# Changing a minibinder against a Thermus response regulator

The binder covered a surface of helices, loops and a short strand on its target, a response regulator from Thermus. There, a leucine and a methionine lay among charged and polar side chains, facing two helices of the 64-residue minibinder.

Target sequence: MRWAWVVDDSPERYEVLGLFLQSRWGVEAVRFSPEVPEDFGEAWVVSLDYHLAGCTALEALKRLPPERLAGRLYVVHSTAGLEATLLEDWLRKQGLEVIRYPYTLIRMEVRPKRRLGRSGPVQPPG

Starting binder sequence: SLDEDFSELIREARGVMEARPEQAAELYEAARSVWQKYRPRFPRGARRRFDRAIEELRREAEAQ

The two are predicted to dock like this:
């Protein structure tokens, strides 16, 4: 099973991030955590915010054994520019595949239309 | 609001382009694609403004 992990301490983002990862990389399941777990398991994609409750994703990832980081794509969805760059640089230095895809762009890309539950156009305000 | 959201999107895309020039083409294409999807929902004035913003973003991406 292809699955992904979303690390973000803002639960209101989970639906959007999950839909994005499913659409973009065809993952079949998505797990959500407010903190970096001890092991991402067989996840194909991990999407990371930088600022988490209690610590940063960078601090937490540095605590993990390197073998638990290998073998997957990392998406940095943080909008904290400099900090996101630091996380990306560190991940690349570990030899990991990483991209930056800011949450604002993800949110705009994944506008859920099926939330209405009926046939009909949705007109935005303005 | 949709206007504020798209303004933020442009700022973030530009910020990533400056930090990650190798991602510039991808970021521009993502922003352009989102803009085209939402463009019909904007009033004419905002539409012109964001059309110009996306063209500026294209030029910035090509300059990388």
């Amino acid at each position: 099973m292809r699955w992904a992990w979303v690390v973000d301490d803002s639960p209101e983002r989970y639906e959007v991030l999950g839909l994005f990862l499913q659409s973009r990389w065809g993952v079949e399941a998505v797990r959500f955590s407010p903190e970096v777990p001890e092991d991402f398991g067989e996840a194909w994609v991990v999407s990371l915010d930088y600022h988490l409750a209690g610590c940063t994703a960078l601090e937490a990832l540095k605590r993990l054994p390197p073998e638990r980081l290998a073998g997957r794509l990392y998406v940095v969805h943080s909008t904290a520019g400099l900090e996101a760059t630091l996380l990306e640089d560190w991940l690349r230095k570990q030899g990991l595949e990483v991209i930056r895809y800011p949450y604002t762009l993800i949110r705009m890309e994944v506008r859920p239309k099926r939330r209405l539950g009926r046939s009909g156009p949705v007109q935005p305000p303005g | 609001s949709l206007d504020e959201d798209f303004s933020e999107l442009i700022r973030e895309a530009r910020g990533v382009m400056e930090a990650r020039p190798e991602q510039a083409a991808e970021l521009y294409e993502a922003a352009r694609s989102v803009w085209q999807k939402y463009r019909p929902r904007f009033p004419r004035g905002a539409r012109r403004r964001f059309d110009r913003a996306i063209e500026e973003l294209r030029r910035e991406a090509e300059a990388q």

All structures and shifts in binding described here were computed by a model, and none was measured. Each variant was built on the best design so far, called the template, and compared with it. Changed residues always belong to the binder, and their contact partners to the target.

1. Val34, which rested against target Met108 and Glu109 from the second helix, was changed to Asn. Predicted affinity fell, and Val stayed. The complex could not be modelled with confidence, but a polar amide may have been a poor partner for methionine.

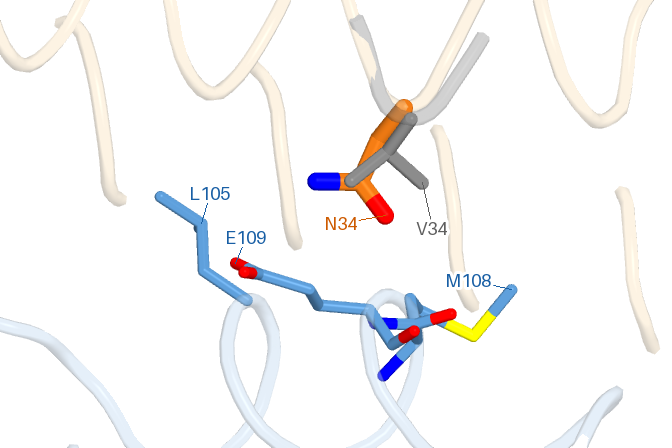
Val34 to Asn, with the old side chain gray, the new one orange, and target Leu105, Met108 and Glu109 blue. Dashes in these pictures mark polar contacts in a single prediction; the text follows the consensus of the predictions, so the two can differ.

2. Gln23 to Glu was paired with Ala30 to Ile. Gln23 had lain against Arg100 and hydrogen-bonded to its backbone, while Ala30 touched Leu105. Predicted binding was greatly reduced, and both changes were dropped. No reliable placement emerged; losing a hydrogen-bond donor or crowding Leu105 could have been responsible.

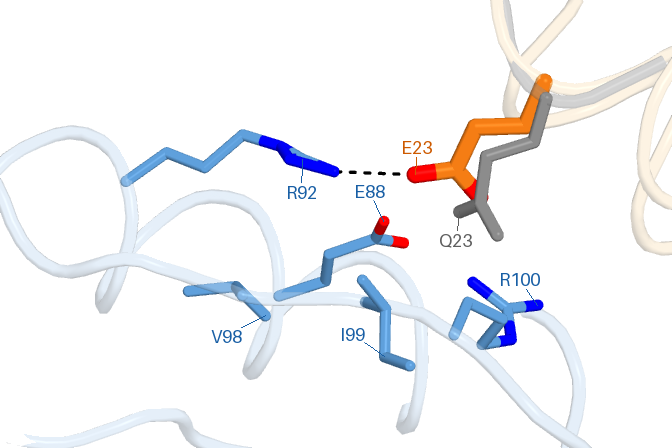
Gln23 to Glu, with target Glu88, Arg92, Ile99 and Arg100.

3. Ala30 to Leu altered the same Leu105 contact on its own. Predicted affinity fell, so the template stood. The binder's position was again uncertain, though there may have been too little room for a large side chain.

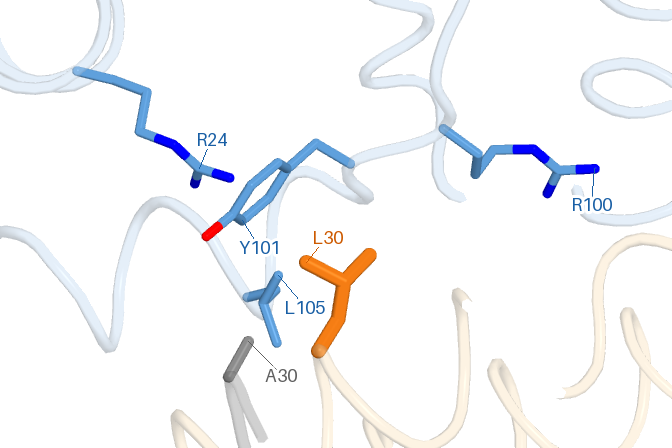
Ala30 to Leu, with target Arg24, Arg100, Tyr101 and Leu105.

4. Leu9 to Met changed a first-helix residue nestled against Leu105 and Met108. Predicted affinity rose, and this variant became the template. Met9 kept both partners and added Thr104, suggesting that its flexible, unbranched chain fitted the patch better. A few contacts elsewhere disappeared, including hydrogen bonds from binder Glu8 and Arg20.

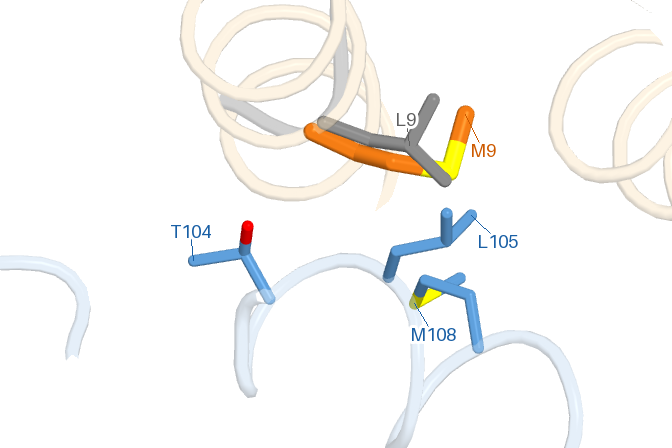
Leu9 to Met, with target Thr104, Leu105 and Met108.

5. Tyr38 to Lys replaced a second-helix ring that leaned on Met108. Predicted affinity fell sharply, and Tyr was retained. Lys still reached Met108 but brought a positive charge near target Arg111, which probably repelled it.

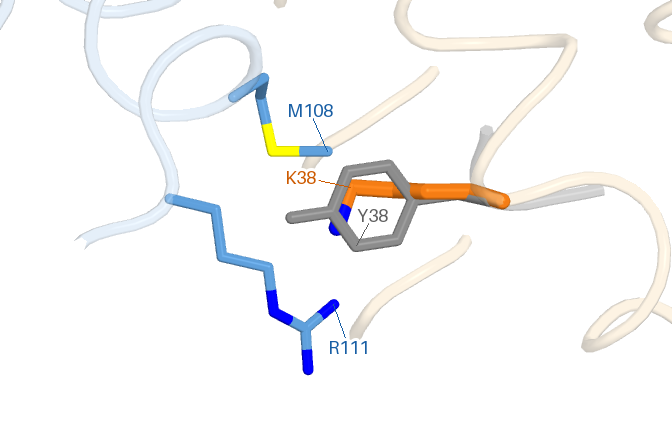
Tyr38 to Lys, with target Met108 and Arg111.

6. Leu2 to Phe and Ala19 to Ser changed opposite ends of the first helix. Leu2 had only grazed Met108 and Arg111, as Ala19 had Thr85 and Arg100. Predicted binding was much reduced, and neither change was kept. Phe2 settled against Met108 while binder Phe6 and Tyr38 lost that contact. The new ring may have displaced them, though Ser19 could also have contributed.

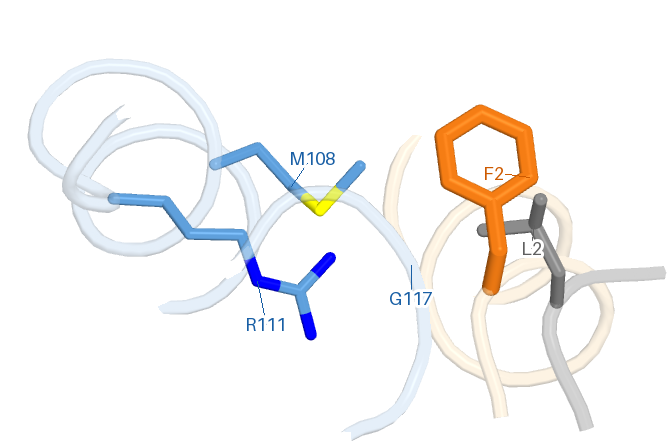
Leu2 to Phe, with target Met108, Arg111 and Gly117.

7. Leu2 to Ile, at the fringe of Met108 and Arg111, came with Ala30 to Gly, at the Leu105 contact. The pair reduced predicted binding and was set aside. Ile2 remained peripheral, and Gly30 only brushed Tyr101, Leu105 and Glu109. Other contacts were gained, leaving no clear explanation.

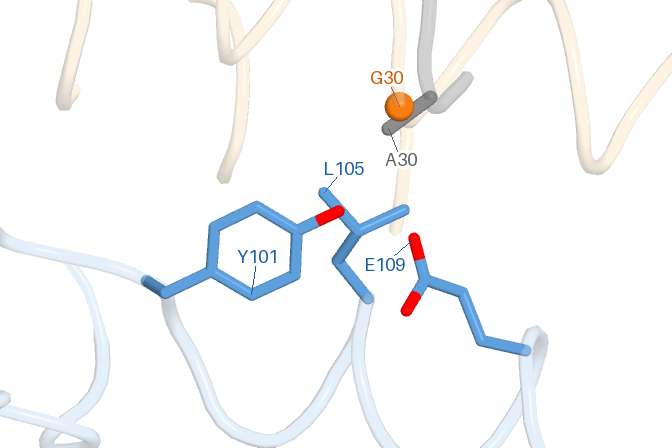
Ala30 to Gly, with target Tyr101, Leu105 and Glu109.

8. Asp5 to Arg reversed a first-helix charge that formed a salt bridge with Arg107. Predicted binding was essentially unchanged, and Asp stayed. Arg5 lay along Arg107 and Met108, and this packing, with small gains elsewhere, perhaps offset the lost bridge.

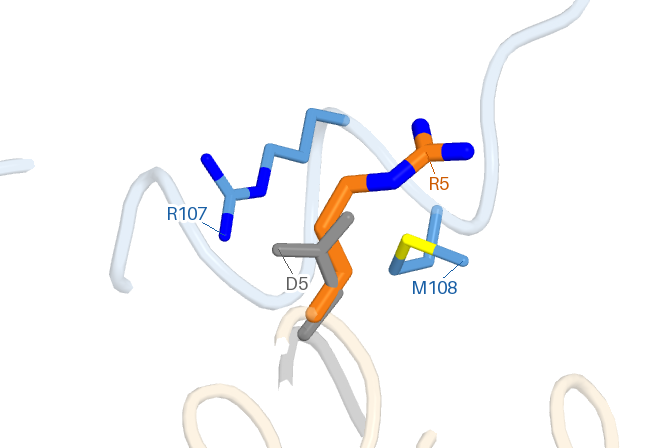
Asp5 to Arg, with target Arg107 and Met108.

9. Glu8 to Trp and Ala31 to Met were made together. Glu8 had touched Thr104 and paired with Arg107, while Ala31 scarcely reached Leu105. Predicted affinity fell, leaving the template in place. Trp8 kept only Thr104, Met31 added no contact, and binder Glu12 and Glu22 lost contacts with target Pro102 and Arg92, respectively. Either bulky replacement might have shifted the fit.

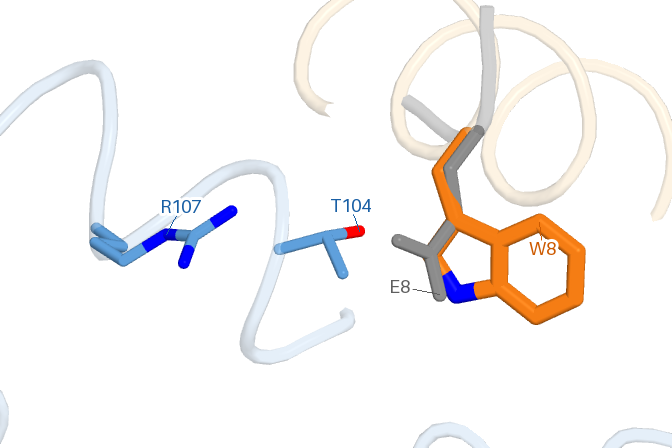
Glu8 to Trp, with target Thr104 and Arg107.

10. Ala31, on the second helix at the edge of Leu105, was changed to Glu. A large fall in predicted affinity ruled it out. Glu31 hardly touched the target, and binder Glu22 lost its salt bridge to Arg92. That seems too little to explain the fall; the charge may have disturbed the binder's own packing.

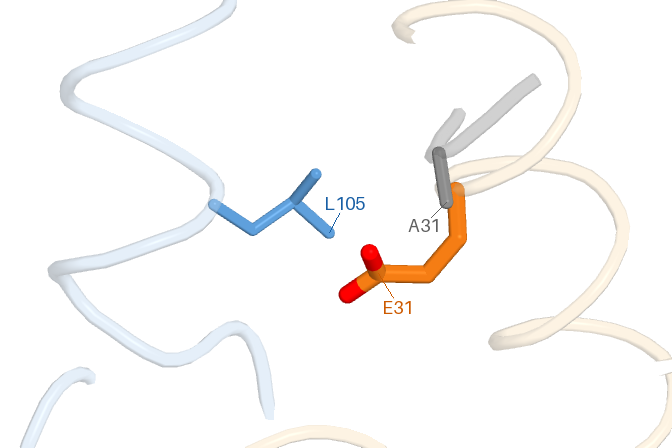
Ala31 to Glu, with target Leu105.

11. Phe6 to Met accompanied Lys37 to Asn. Phe6 had pressed on Met108, and Lys37 had hydrogen-bonded to the backbone of Met108 and Glu109. Predicted binding was improved, and both changes entered the template. Met6 stayed on Met108, whereas Asn37 had no lasting partner. Binder Asp5, Glu12 and Arg20 gained contacts, hinting at better overall seating, but neither change could be credited alone.

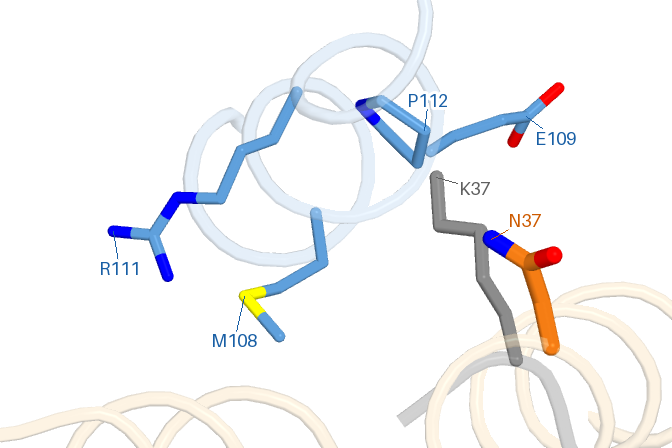
Lys37 to Asn, with target Met108, Glu109, Arg111 and Pro112.

12. Val34 to Leu enlarged the side chain facing Met108 and Glu109. Predicted affinity fell steeply, and Val remained. Leu34 additionally reached Leu105, but binder Arg20 and Gln23 lost their hydrogen bonds to the target backbone. The extra bulk plausibly levered that end of the interface out of position.

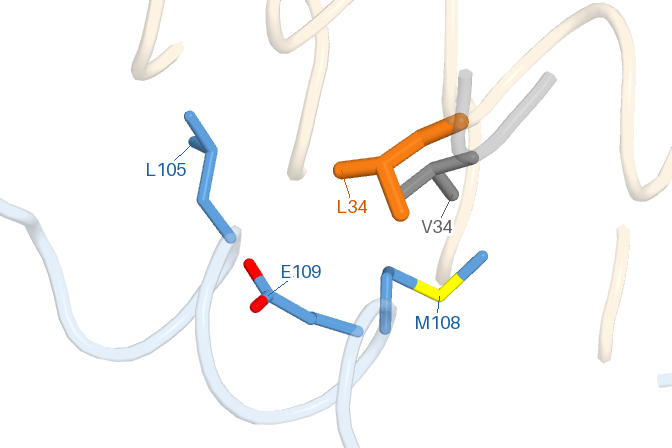
Val34 to Leu, with target Leu105, Met108 and Glu109.

13. Glu8, which touched only Thr104 in this template, was changed to Leu. Predicted binding was reduced, so Glu stayed. Leu8 preserved that contact, while distant binder Tyr38 lost its hydrogen bond to the Met108 backbone and its contact with Arg111. Nothing local explained the result.

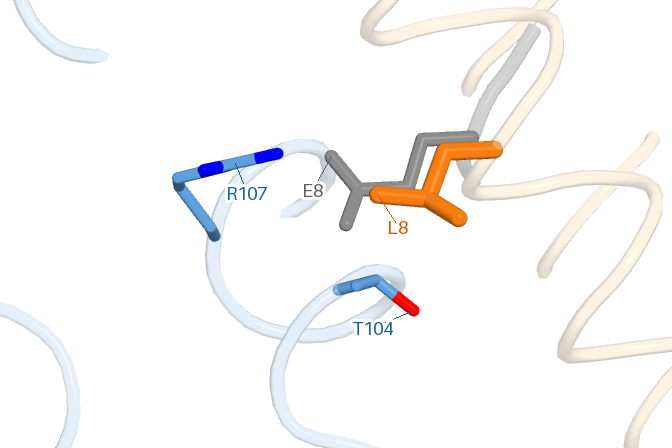
Glu8 to Leu, with target Thr104 and Arg107.

14. Asp5 to Arg recurred, with Asp5 now bridging both Arg107 and Arg111 and touching Met108. This time predicted affinity fell, and the change was discarded. Arg5 rested on Arg107 and Met108 but sat close to Arg111. Trading two attractions for a repulsion probably cost more than the earlier exchange had.

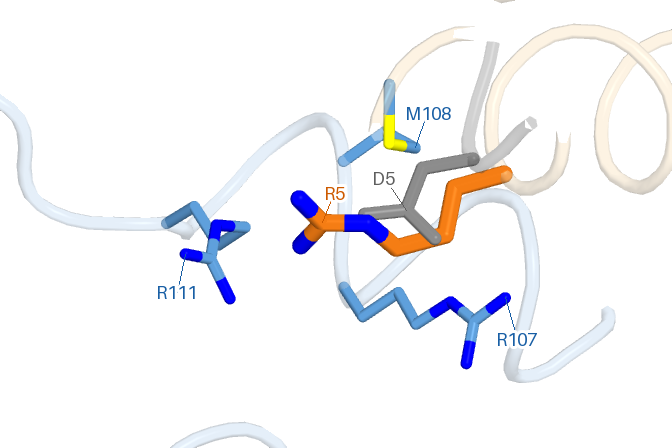
Asp5 to Arg, with target Arg107, Met108 and Arg111.

15. Ala13 to Val enlarged a first-helix residue that had no consistent target contact. Predicted affinity rose, giving a new template. Val13 reached Leu105, and binder Met9 regained Thr104. The added methyl groups likely filled a gap beside the nonpolar patch.

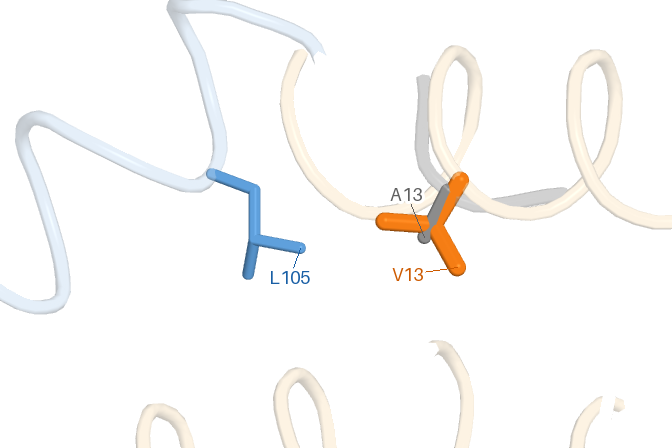
Ala13 to Val, with target Leu105.

16. Ala30 to Gly, now alone, removed the methyl group that met Leu105. Predicted binding stayed about level, and Ala was kept. Gly30 only skimmed Tyr101, Leu105 and Glu109, suggesting that the methyl contributed little in this template.

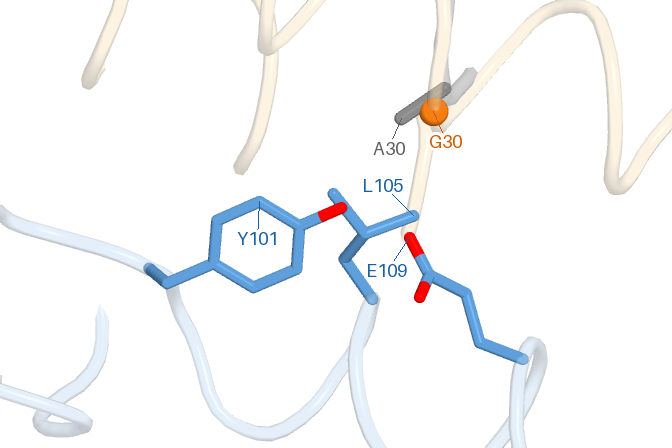
Ala30 to Gly, with target Tyr101, Leu105 and Glu109.

17. Leu27 to Tyr changed a second-helix residue in faint contact with Arg100 and Leu105. The variant had reduced predicted binding and was dropped. Tyr27 lay against Arg100 and hydrogen-bonded to its backbone, but binder Gln23 lost its own bond there and its contact with Ile99. The ring apparently displaced an existing interaction.

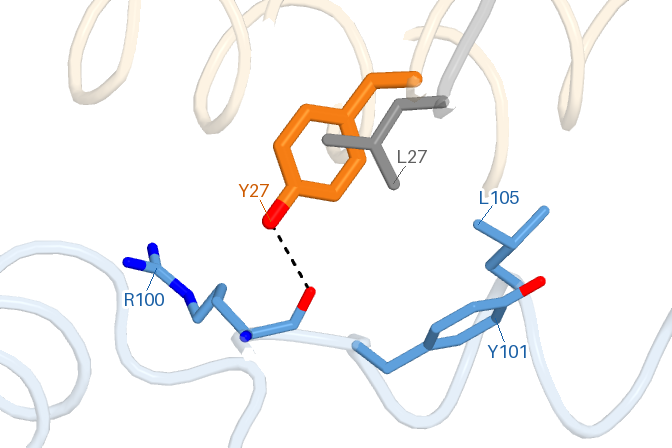
Leu27 to Tyr, with target Arg100, Tyr101 and Leu105.

18. Glu12, set against Thr79 and Thr104 from the first helix, was changed to Leu. Predicted affinity fell a long way, and the template held. Without a dependable model of the complex the cause was uncertain, though the two threonines may favor a polar neighbor.

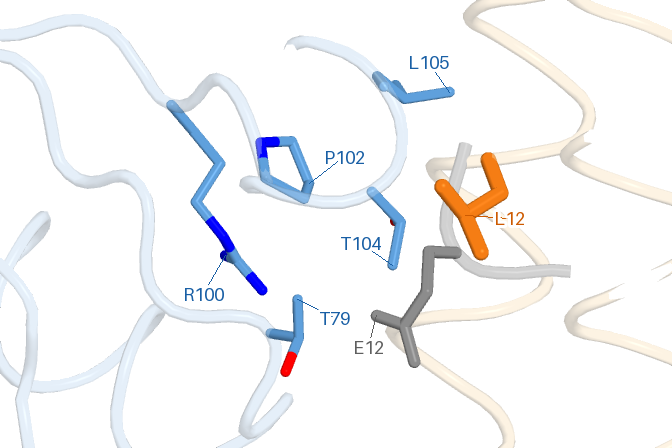
Glu12 to Leu, with target Thr79, Pro102 and Thr104.

19. Glu8 to Leu was repeated, with Glu8 now touching Thr104 and salt-bridged to Arg107. Predicted binding was about the same, and Glu remained. Leu8 kept Thr104 alone, so the bridge appeared dispensable here. The contacts did not explain the difference from variant 13.

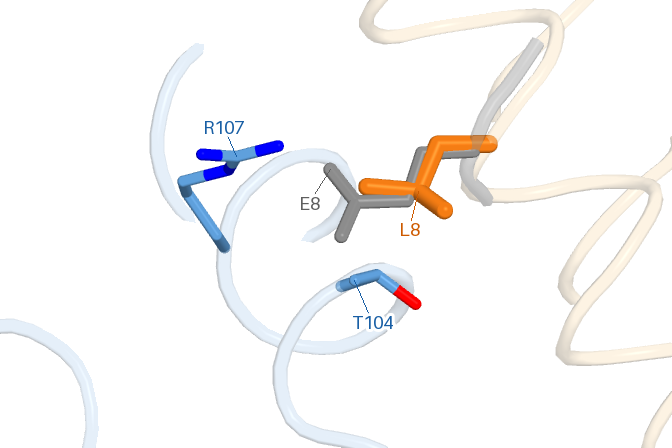
Glu8 to Leu, with target Thr104 and Arg107.

The best design was variant 15, carrying Phe6 to Met, Leu9 to Met, Ala13 to Val and Lys37 to Asn. Its predicted binding was greatly improved over the start, and its interface was modelled with confidence.

Final binder sequence: SLDEDMSEMIREVRGVMEARPEQAAELYEAARSVWQNYRPRFPRGARRRFDRAIEELRREAEAQ

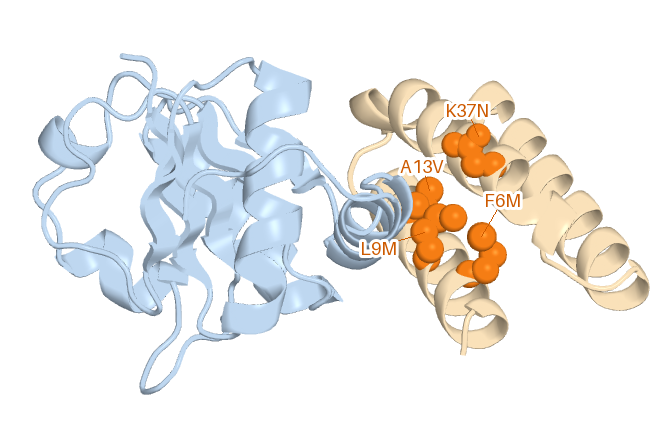
The final complex, with the target pale blue, the binder pale orange and side chains that differ from the start as orange spheres.

The predictions favored closely fitted nonpolar side chains around target Leu105 and Met108. On the binder, that meant flexible Met9, compact Val13 and Val34, and aromatic Tyr38, with Met6 supported only as part of a pair. Position 30 did best when small, as Ala or Gly.

Around this patch, the favored design kept polar partners: binder Glu12 beside target Thr79 and Thr104, Gln23 bonded to the backbone of target Arg100, Arg20 paired with target Glu88 and Asp89, and Asp5 paired with target Arg107. Binder Val16 covered target Arg100 and Pro102, though like Arg20 it was never varied.

The predictions argued against positive charge near target Arg111, and against extra bulk at binder positions 27, 30 and 34, Asn at 34, Glu at 31 and Leu at 12. Several larger side chains gained contacts while others lost theirs, and predicted affinity fell, so added bulk looked most promising where it filled a gap.